Designing an antibody Fv against an ArnR1-like winged helix protein

The target is an ArnR1-like winged helix-turn-helix domain-containing protein from Orenia metallireducens, possibly just one domain of it. The site is mostly helical, with neighboring strand and loop residues, and mixes leucines and isoleucines with charged side chains.

Target sequence: MNSFTSTFSSINESKILKCLYFSYQPNYIYRMKEKGFNKIDLLRTLEKALEHGLVQIDLHEYNSDKNIVCLTSKGKRYVESMLKDNVV

Starting Fv: VH: EVQLVESGGGLVQPGGSLRLSCAASGFTVLLYGMHWVRQAPGKGLEWVASIWPLFGFTSYADSVKGRFTISADTSKNTAYLQMNSLRAEDTAVYYCARSRRPGYDFDYSFAYWGQGTLVTVSS VL: DIQMTQSPSSLSASVGDRVTITCRASQSIGNYLAWYQQKPGKAPKLLIYSASSLQSGVPSRFSGSRSGTDFTLTISSLQPEDFATYYCQQGDVLPFTFGQGTKVEIK

Co-folded model of the target and the binder:
């Protein structure tokens, strides 16, 4: 729980991680782009999550829009911890 | 060692086309943001375009949108800038750059730069 | 788009002087500001990232600070190799934008 709290300090970054967690469908890059997030917030969040091992990317052949963003076990626990902090 | 080497600059007529290449070594282009920044003679720096190959994101300055296309060939570890419908105001040294990727903060500062390649658009 | 306004546009200074260059963002950019040094005929060199963090290999006489949307690059004791043009750049919002530059000249 330590430094992760400061890593995703933007409200939009938190919303993006929660979106990955609650999705019922594969999180294709093209679907993430369609959700209306600010482009650089989405990009920054995905890069941070990848660097910190919160997501992994399931690569498509040659179409990066069909890459899938998958929360890792660590990523799921991070989002769950974030959700507990928001419950009174 | 991170290195970026631009090529493909030259003299071209207005309305012409040119493709710049940025050969990268010391890192894989797939995993990083790659950028083109230009500098007209005697002028300041202007961001032109960016690509994040892993996520298929591209972005362009308004002055080049619709005329320039940034791309990457990850098998050749090279980024490209295709420049169409060139104008005199596109005359500049074109730099390829890679952003920093710090552990906790992802600012888009440009830590690595190539030597630049000159594009001259003139009759 | 975020405008980055540098001041001064140029300055003359002597070796050993303390030099201060400022950059103002037209809106909040957090700490996502970089400083570059550029010498004639050369590519820019990153000096400061994240407003105040010193890039590896850059001398400690260079420092950066932030107050709101105002950012400052300071050279504590100017050296002969520091005569160059300096640019700020915001990396918070697309399109990324640079200040117009500050030329530091010897006198």
């Amino acid at each position: 729980m330590n430094s992760f709290t400061s890593t995703f300090s933007s409200i939009n970054e938190s919303k993006i991680l929660k979106c990955l967690y609650f999705s019922y469908q594969p999180n294709y890059i093209y679907r993430m782009k369609e959700k209306g997030f600010n482009k650089i917030d989405l990009l920054r969040t995905l890069e941070k999550a990848l660097e910190h091992g919160l997501v992994q990317i399931d690569l498509h052949e040659y179409n990066s829009d069909k890459n899938i963003v998958c929360l890792t076990s660590k990523g799921k626990r991070y989002v769950e911890s974030m959700l507990k902090d928001n419950v009174v | 060692e991170v290195q970026l080497v631009e090529s493909g600059g030259g003299l071209v007529q207005p309305g012409g086309s040119l493709r710049l290449s940025c050969a990268a070594s010391g890192f894989t282009v797939l995993l990083y943001g790659m950028h083109w920044v230009r500098q007209a003679p005697g002028k300041g720096l202007e961001w032109v375009a960016s690509i994040w190959p892993l996520f298929g994101f591209t972005s362009y300055a308004d002055s080049v949108k619709g005329r320039f296309t940034i791309s990457a060939d990850t098998s050749k570890n090279t980024a490209y800038l295709q420049m169409n419908s060139l104008r005199a105001e596109d005359t500049a040294v074109y730099y390829c750059a890679r952003s920093r990727r710090p552990g906790y903060d992802f600012d888009y500062s440009f830590a690595y730069w190539g030597q630049g390649t000159l594009v001259t658009v003139s009759s | 788009d975020i405008q980055m306004t540098q001041s001064p546009s140029s300055l003359s200074a002597s070796v050993g002087d303390r030099v201060t260059i400022t950059c103002r963002a037209s809106q909040s950019i957090g700490n996502y500001l970089a400083w570059y040094q550029q010498k004639p005929g050369k590519a820019p060199k990153l000096l400061i990232y994240s407003a105040s963090s010193l890039q590896s290999g850059v001398p400690s006489r260079f420092s950066g600070s932030r107050s709101g949307t105002d950012f400052t690059l300071t050279i504590s004791s100017l050296q002969p190799e520091d005569f160059a043009t300096y640019y700020c750049q915001q990396g918070d919002v697309l399109p990324f934008t640079f200040g117009q530059g500050t030329k530091v000249e010897i006198k």

Numbering runs sequentially along each chain. Antibody residues are marked heavy or light, and all others belong to the target. Every structure and binding change here is computed, not measured. Each variant is compared with the parent, meaning the best design so far.

The first variant combines heavy Phe106→Arg and heavy Tyr108→Phe. The phenylalanine lies against Glu47, Lys48 and Glu51, its backbone hydrogen-bonded to Arg44. The tyrosine contacts Ile40, Leu43 and Arg44 and hydrogen-bonds to Glu47. Predicted affinity decreases sharply. No reliable pose emerges, but placing a positive charge near Arg44 and Lys48 while deleting a bonding hydroxyl is plausibly costly.

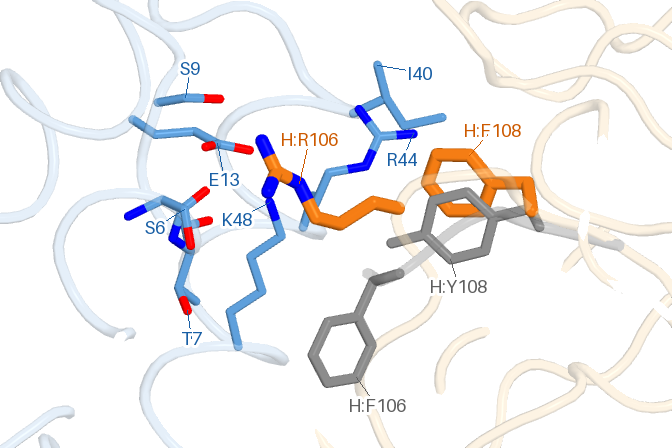
Heavy Phe106→Arg and Tyr108→Phe laid onto the parent's pose near target Ile40, Arg44 and Lys48, with old side chains gray, new ones orange and target residues blue. In every panel, a dashed line is a polar contact in that particular model; the text goes by what most predictions agree on, which may be fewer bonds.

Next come heavy Gly33→Ser and light Val93→Ser. The glycine has no consistent contact, and the valine only grazes Ile40. This is a better predicted binder and becomes the parent. The serines brush Glu47 and Ile40 respectively, and light Asp92 gains a backbone hydrogen bond to Arg44. The benefit may be indirect, with one or both serines settling the loops.

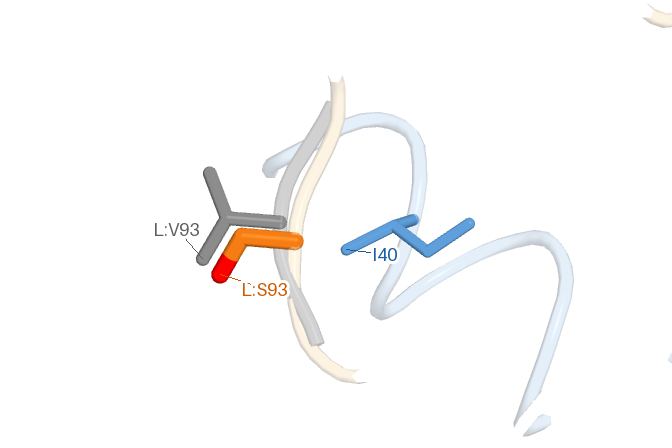
Light Val93→Ser beside target Ile40.

Heavy Leu54→Phe is paired with heavy Pro102→Ile. The leucine rests on Ile57 and makes a backbone hydrogen bond to Asn67, while the proline sits against Glu47. The result is a much poorer predicted binder. The complex cannot be placed with confidence, so crowding by the larger side chains is only a guess.

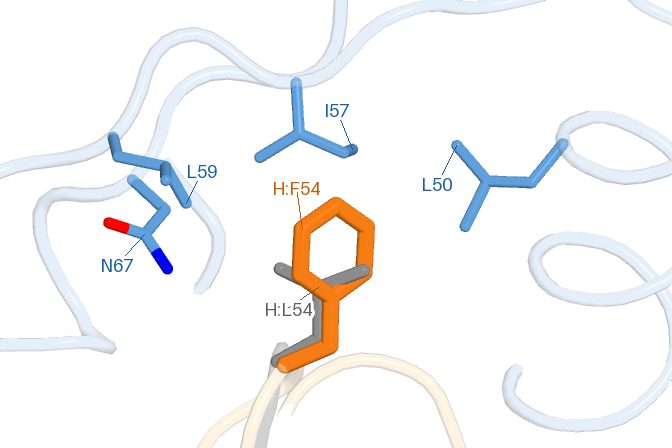
Heavy Leu54→Phe with target Leu50, Ile57, Leu59 and Asn67.

Heavy Leu54→Tyr and heavy Pro102→Gln change the same neighbors of Ile57 and Glu47. Predicted affinity decreases. The tyrosine keeps the leucine's contacts and adds Leu46, while the glutamine just reaches Glu51. Despite some gains nearby, heavy Phe57 loses Lys33 and Leu42, and heavy Thr58 loses its backbone bond to Lys39. The larger ring may fit only by shifting CDR-H2.

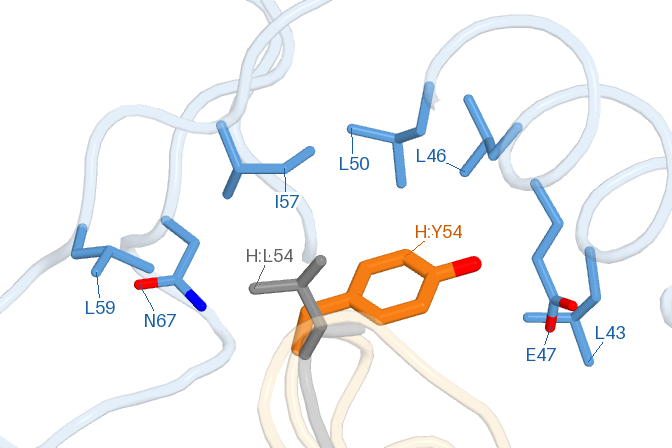
Heavy Leu54→Tyr near target Leu46, Ile57 and Asn67.

Another variant carries heavy Phe57→Asp and heavy Tyr104→Val. The phenylalanine spans Lys33, Lys39, Leu42 and Leu43, and the tyrosine skims the target's N-terminal region, Lys48 and His52. A large decrease in predicted affinity follows. The aspartate forms salt bridges with both lysines but leaves the leucines, and the valine hardly reaches Thr7. Charge pairing probably cannot repay the lost aromatic packing.

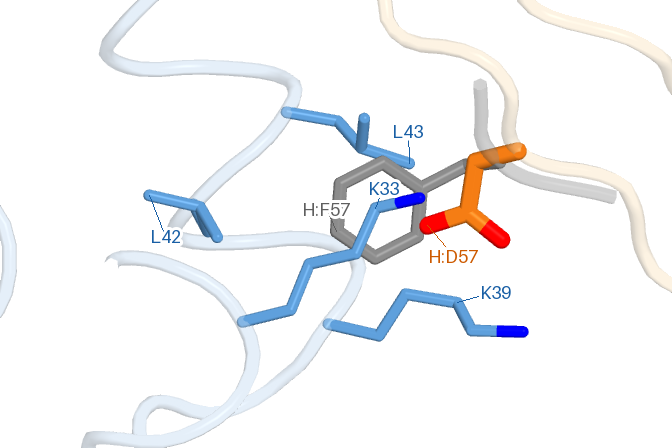
Heavy Phe57→Asp among target Lys33, Lys39, Leu42 and Leu43.

Heavy Phe55→Tyr adds a hydroxyl to a ring nestled against Ile29, Leu43 and Leu46, while heavy Tyr104→Phe removes one from the ring skimming His52. The pair gives a poorer predicted binder. Heavy Tyr55 keeps its neighbors and adds Glu47, heavy Phe104 has no lasting contact, and heavy Trp52 loses Ile40 and its hydrogen bond to Glu47. A hydroxyl may be awkward in that nonpolar patch, though either swap could be responsible.

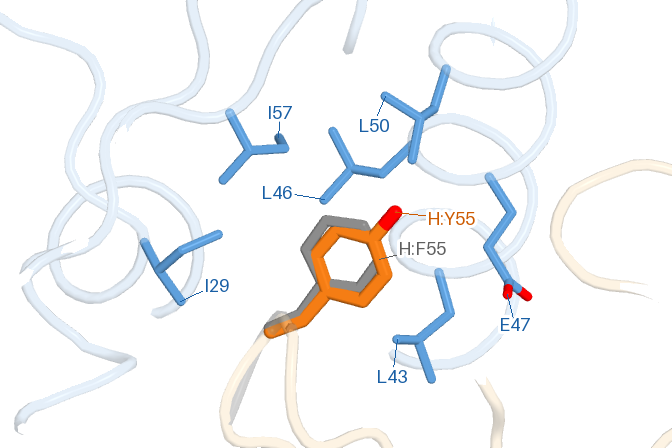
Heavy Phe55→Tyr with target Ile29, Leu43, Leu46 and Glu47.

Heavy Asp105→Ile and heavy Phe106→Tyr sit side by side. The aspartate has no stable contact, whereas the phenylalanine lies along Arg44, Glu47 and Lys48. Predicted affinity decreases steeply. The isoleucine finds no partner, and the tyrosine keeps only Lys48 and the backbone bond to Arg44. Heavy Trp52 and heavy Pro102 also lose contacts, suggesting that CDR-H3 sits differently.

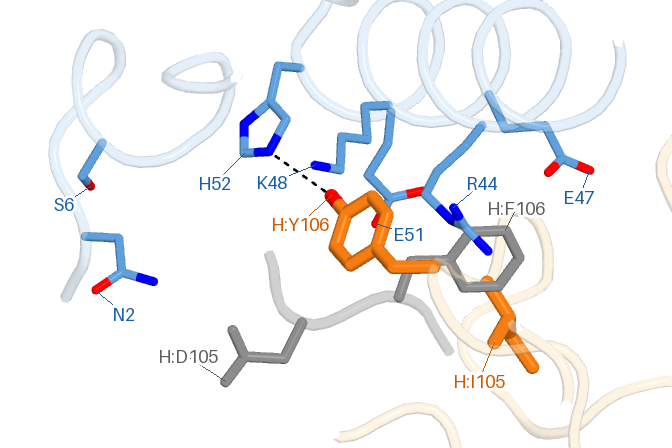
Heavy Asp105→Ile and Phe106→Tyr near target Arg44, Glu47 and Lys48.

Heavy Gly56→Asn and light Asp92→Glu replace residues whose backbones bond to Lys33 and Arg44 respectively. This variant is a poorer predicted binder. Both bonds survive, and the asparagine adds contact with Ser64 and a hydrogen bond to Asp65. The contacts do not explain the loss, although the turn may prefer glycine's backbone freedom.

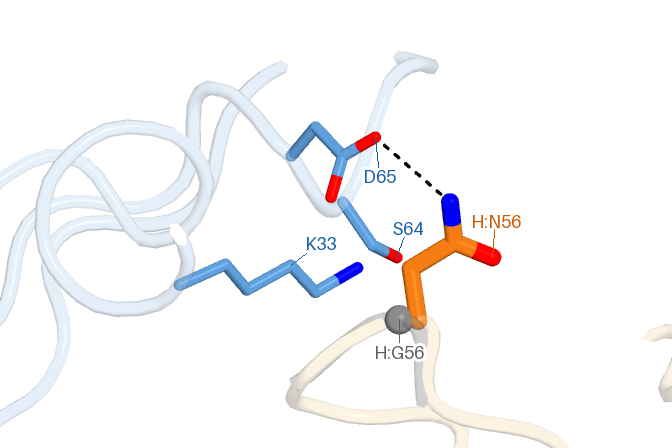
Heavy Gly56→Asn with target Lys33, Ser64 and Asp65.

Heavy Pro102→Ile returns, now with light Leu94→Val. The proline contacts Glu47, and the leucine contacts Lys39 and Ile40. Predicted affinity decreases. The isoleucine only grazes Glu51, which heavy Phe106 now also contacts, and the valine retains just Ile40. Its shorter reach, which gives up Lys39, may be part of the cost.

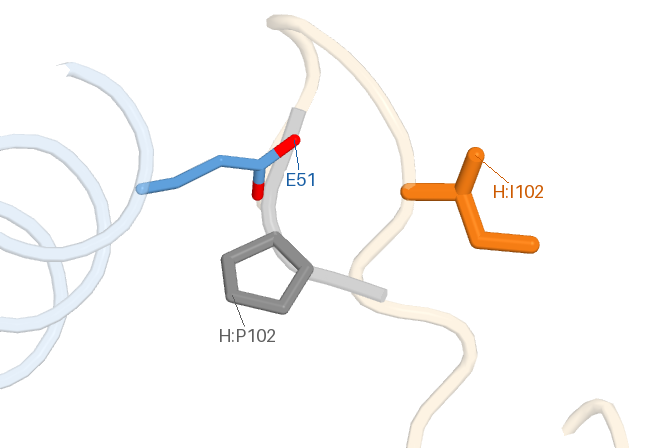
Heavy Pro102→Ile near target Glu51, with the parent laid onto the variant's pose.

Heavy Pro102→Gly and light Leu94→Asp revisit those contacts with Glu47, Lys39 and Ile40. Predicted affinity increases, and this variant becomes the parent. The aspartate forms a salt bridge with Lys39 while staying against Ile40. The glycine brushes Glu51, heavy Phe106 gains Glu51, and heavy Trp52 loses its bond to Glu47. Since the CDR-H3 contacts resemble the previous variant's, the salt bridge is an appealing explanation, but glycine's flexibility could also contribute.

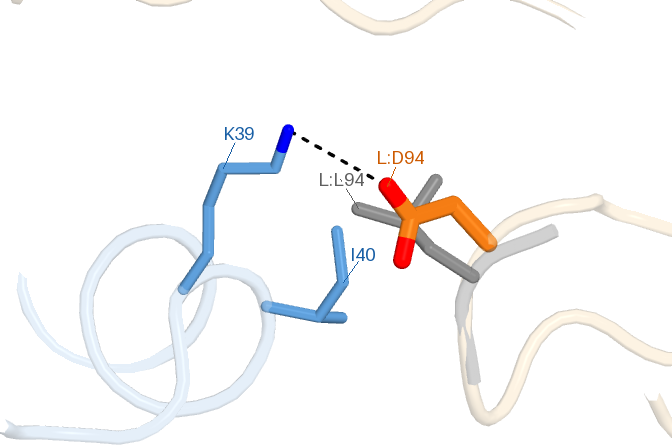
Light Leu94→Asp beside target Lys39 and Ile40.

Heavy Phe55→Tyr is then combined with heavy Phe106→Asp. The first ring contacts Ile29, Leu43 and Leu46, and the second covers Arg44, Glu47, Lys48 and Glu51. The variant is a far poorer predicted binder. The tyrosine trades Ile29 for Glu47 and Ile57, the aspartate scarcely meets Arg44, and heavy Trp52 and heavy Tyr108 both lose Ile40. Replacing a broad ring with a small acid near target glutamates probably sacrifices packing and adds repulsion.

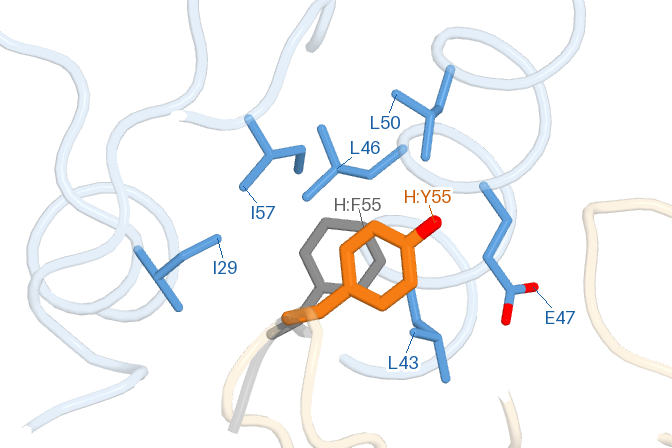
Heavy Phe55→Tyr near target Ile29, Leu46, Glu47 and Ile57.

Heavy Ser33→Phe and light Gly91→Lys enlarge a serine that grazes Glu47 and a glycine whose backbone bonds to Arg44. Predicted affinity decreases greatly. The new ring reaches Leu43 and the lysine keeps the backbone bond, but heavy Trp52 loses Ile40, heavy Phe55 loses Ile29 and heavy Phe57 loses Lys33. Added contacts to Glu47 suggest that the extra bulk shifts the antibody on the helix.

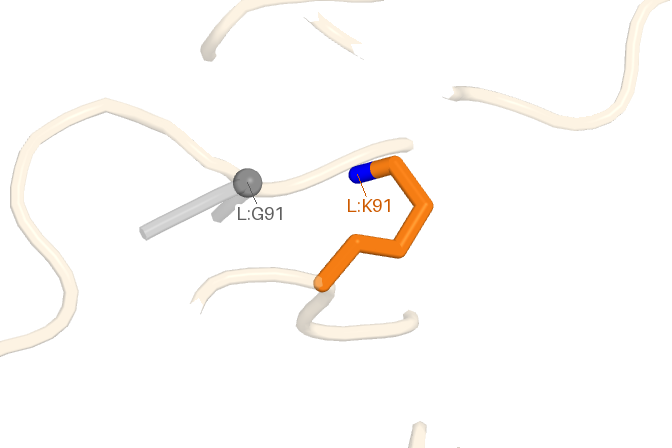
Light Gly91→Lys, with no target residue near enough to draw.

The next swaps are heavy Tyr108→Leu and light Gly91→Ser. The tyrosine lies against Ile40, Arg44 and Glu47, hydrogen-bonding to Glu47 and the Arg44 backbone, and the glycine bonds to Arg44. This is a poorer predicted binder. The serine keeps its backbone bond, but the leucine has no persistent contact. New hydrogen bonds from heavy Trp52 to Glu47 and light Tyr32 to Arg44 apparently do not compensate.

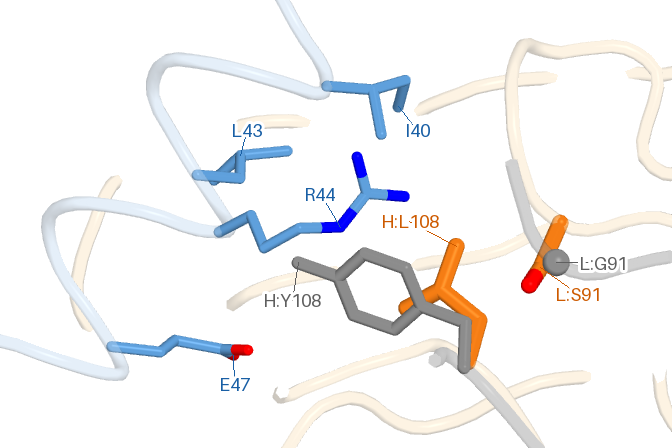
Heavy Tyr108→Leu and light Gly91→Ser with target Ile40, Leu43, Arg44 and Glu47.

Heavy Ser33→Arg and heavy Leu54→Ile alter the serine beside Glu47 and the leucine that meets Ile57 and Asn67. Predicted affinity decreases markedly. Both positions keep their contacts, and heavy Trp52 regains its bond to Glu47, so the contacts offer no explanation. Strain from the long arginine or the beta-branched isoleucine is possible.

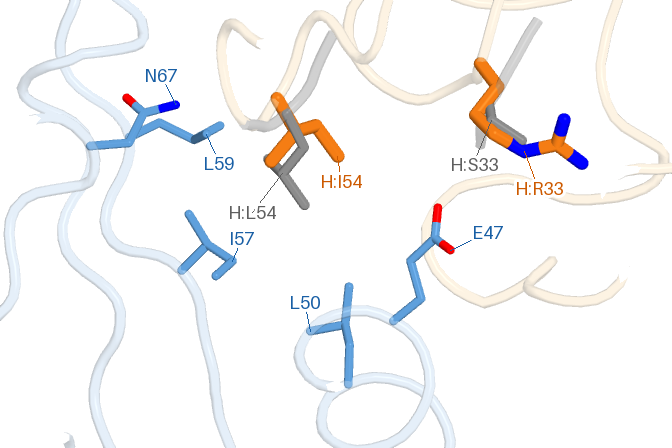
Heavy Ser33→Arg and Leu54→Ile near target Glu47, Ile57 and Asn67.

Heavy Leu54→Phe and light Gly91→Trp put rings in place of the leucine on Ile57 and the glycine bonded to Arg44. The outcome is a much poorer predicted binder. The phenylalanine adds Leu50 and Leu59, and the tryptophan keeps the backbone bond. However, heavy Arg101 loses its salt bridge to Glu51, and heavy Phe106 loses Glu51 and its bond to Arg44. The added bulk likely displaces CDR-H3.

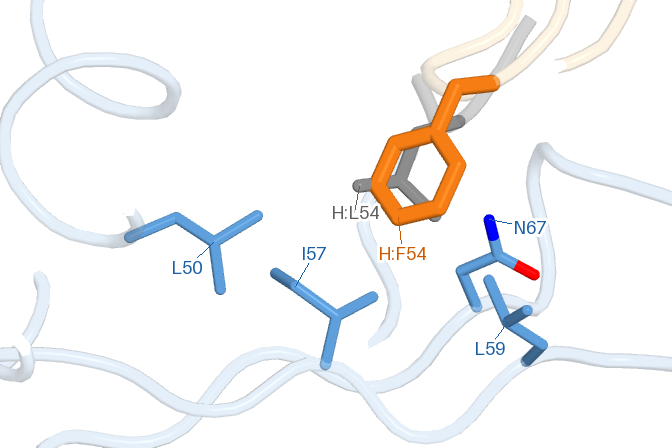
Heavy Leu54→Phe among target Leu50, Ile57, Leu59 and Asn67.

The best design carries heavy Gly33→Ser, heavy Pro102→Gly, light Val93→Ser and light Leu94→Asp. It is a far better predicted binder than the starting Fv, with a confidently modelled interface.

Final Fv: VH: EVQLVESGGGLVQPGGSLRLSCAASGFTVLLYSMHWVRQAPGKGLEWVASIWPLFGFTSYADSVKGRFTISADTSKNTAYLQMNSLRAEDTAVYYCARSRRGGYDFDYSFAYWGQGTLVTVSS VL: DIQMTQSPSSLSASVGDRVTITCRASQSIGNYLAWYQQKPGKAPKLLIYSASSLQSGVPSRFSGSRSGTDFTLTISSLQPEDFATYYCQQGDSDPFTFGQGTKVEIK

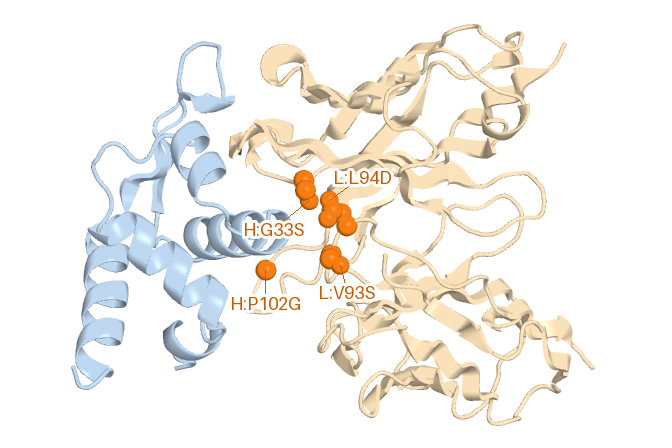
The final complex, with the target pale blue, the antibody pale orange and the changed side chains as orange spheres.

The predictions favor nonpolar packing from CDR-H2: heavy Trp52, heavy Phe55 and heavy Phe57 around Leu43, with heavy Leu54 on Ile57. From CDR-H3 they favor heavy Phe106 and heavy Tyr108 lying along Arg44 and Glu47, and heavy Arg101 paired with Glu51. The light chain supplies backbone bonds to Arg44 and an acid, light Asp94, for Lys39.

Because the swaps come in pairs, preferences at single positions remain inferences. Still, the predictions favor small residues at heavy 33, heavy 56, heavy 102 and light 91. They disfavor enlarging heavy Leu54, adding hydroxyls to the interface phenylalanines, and trading an aromatic contact for a charge, even where a salt bridge results.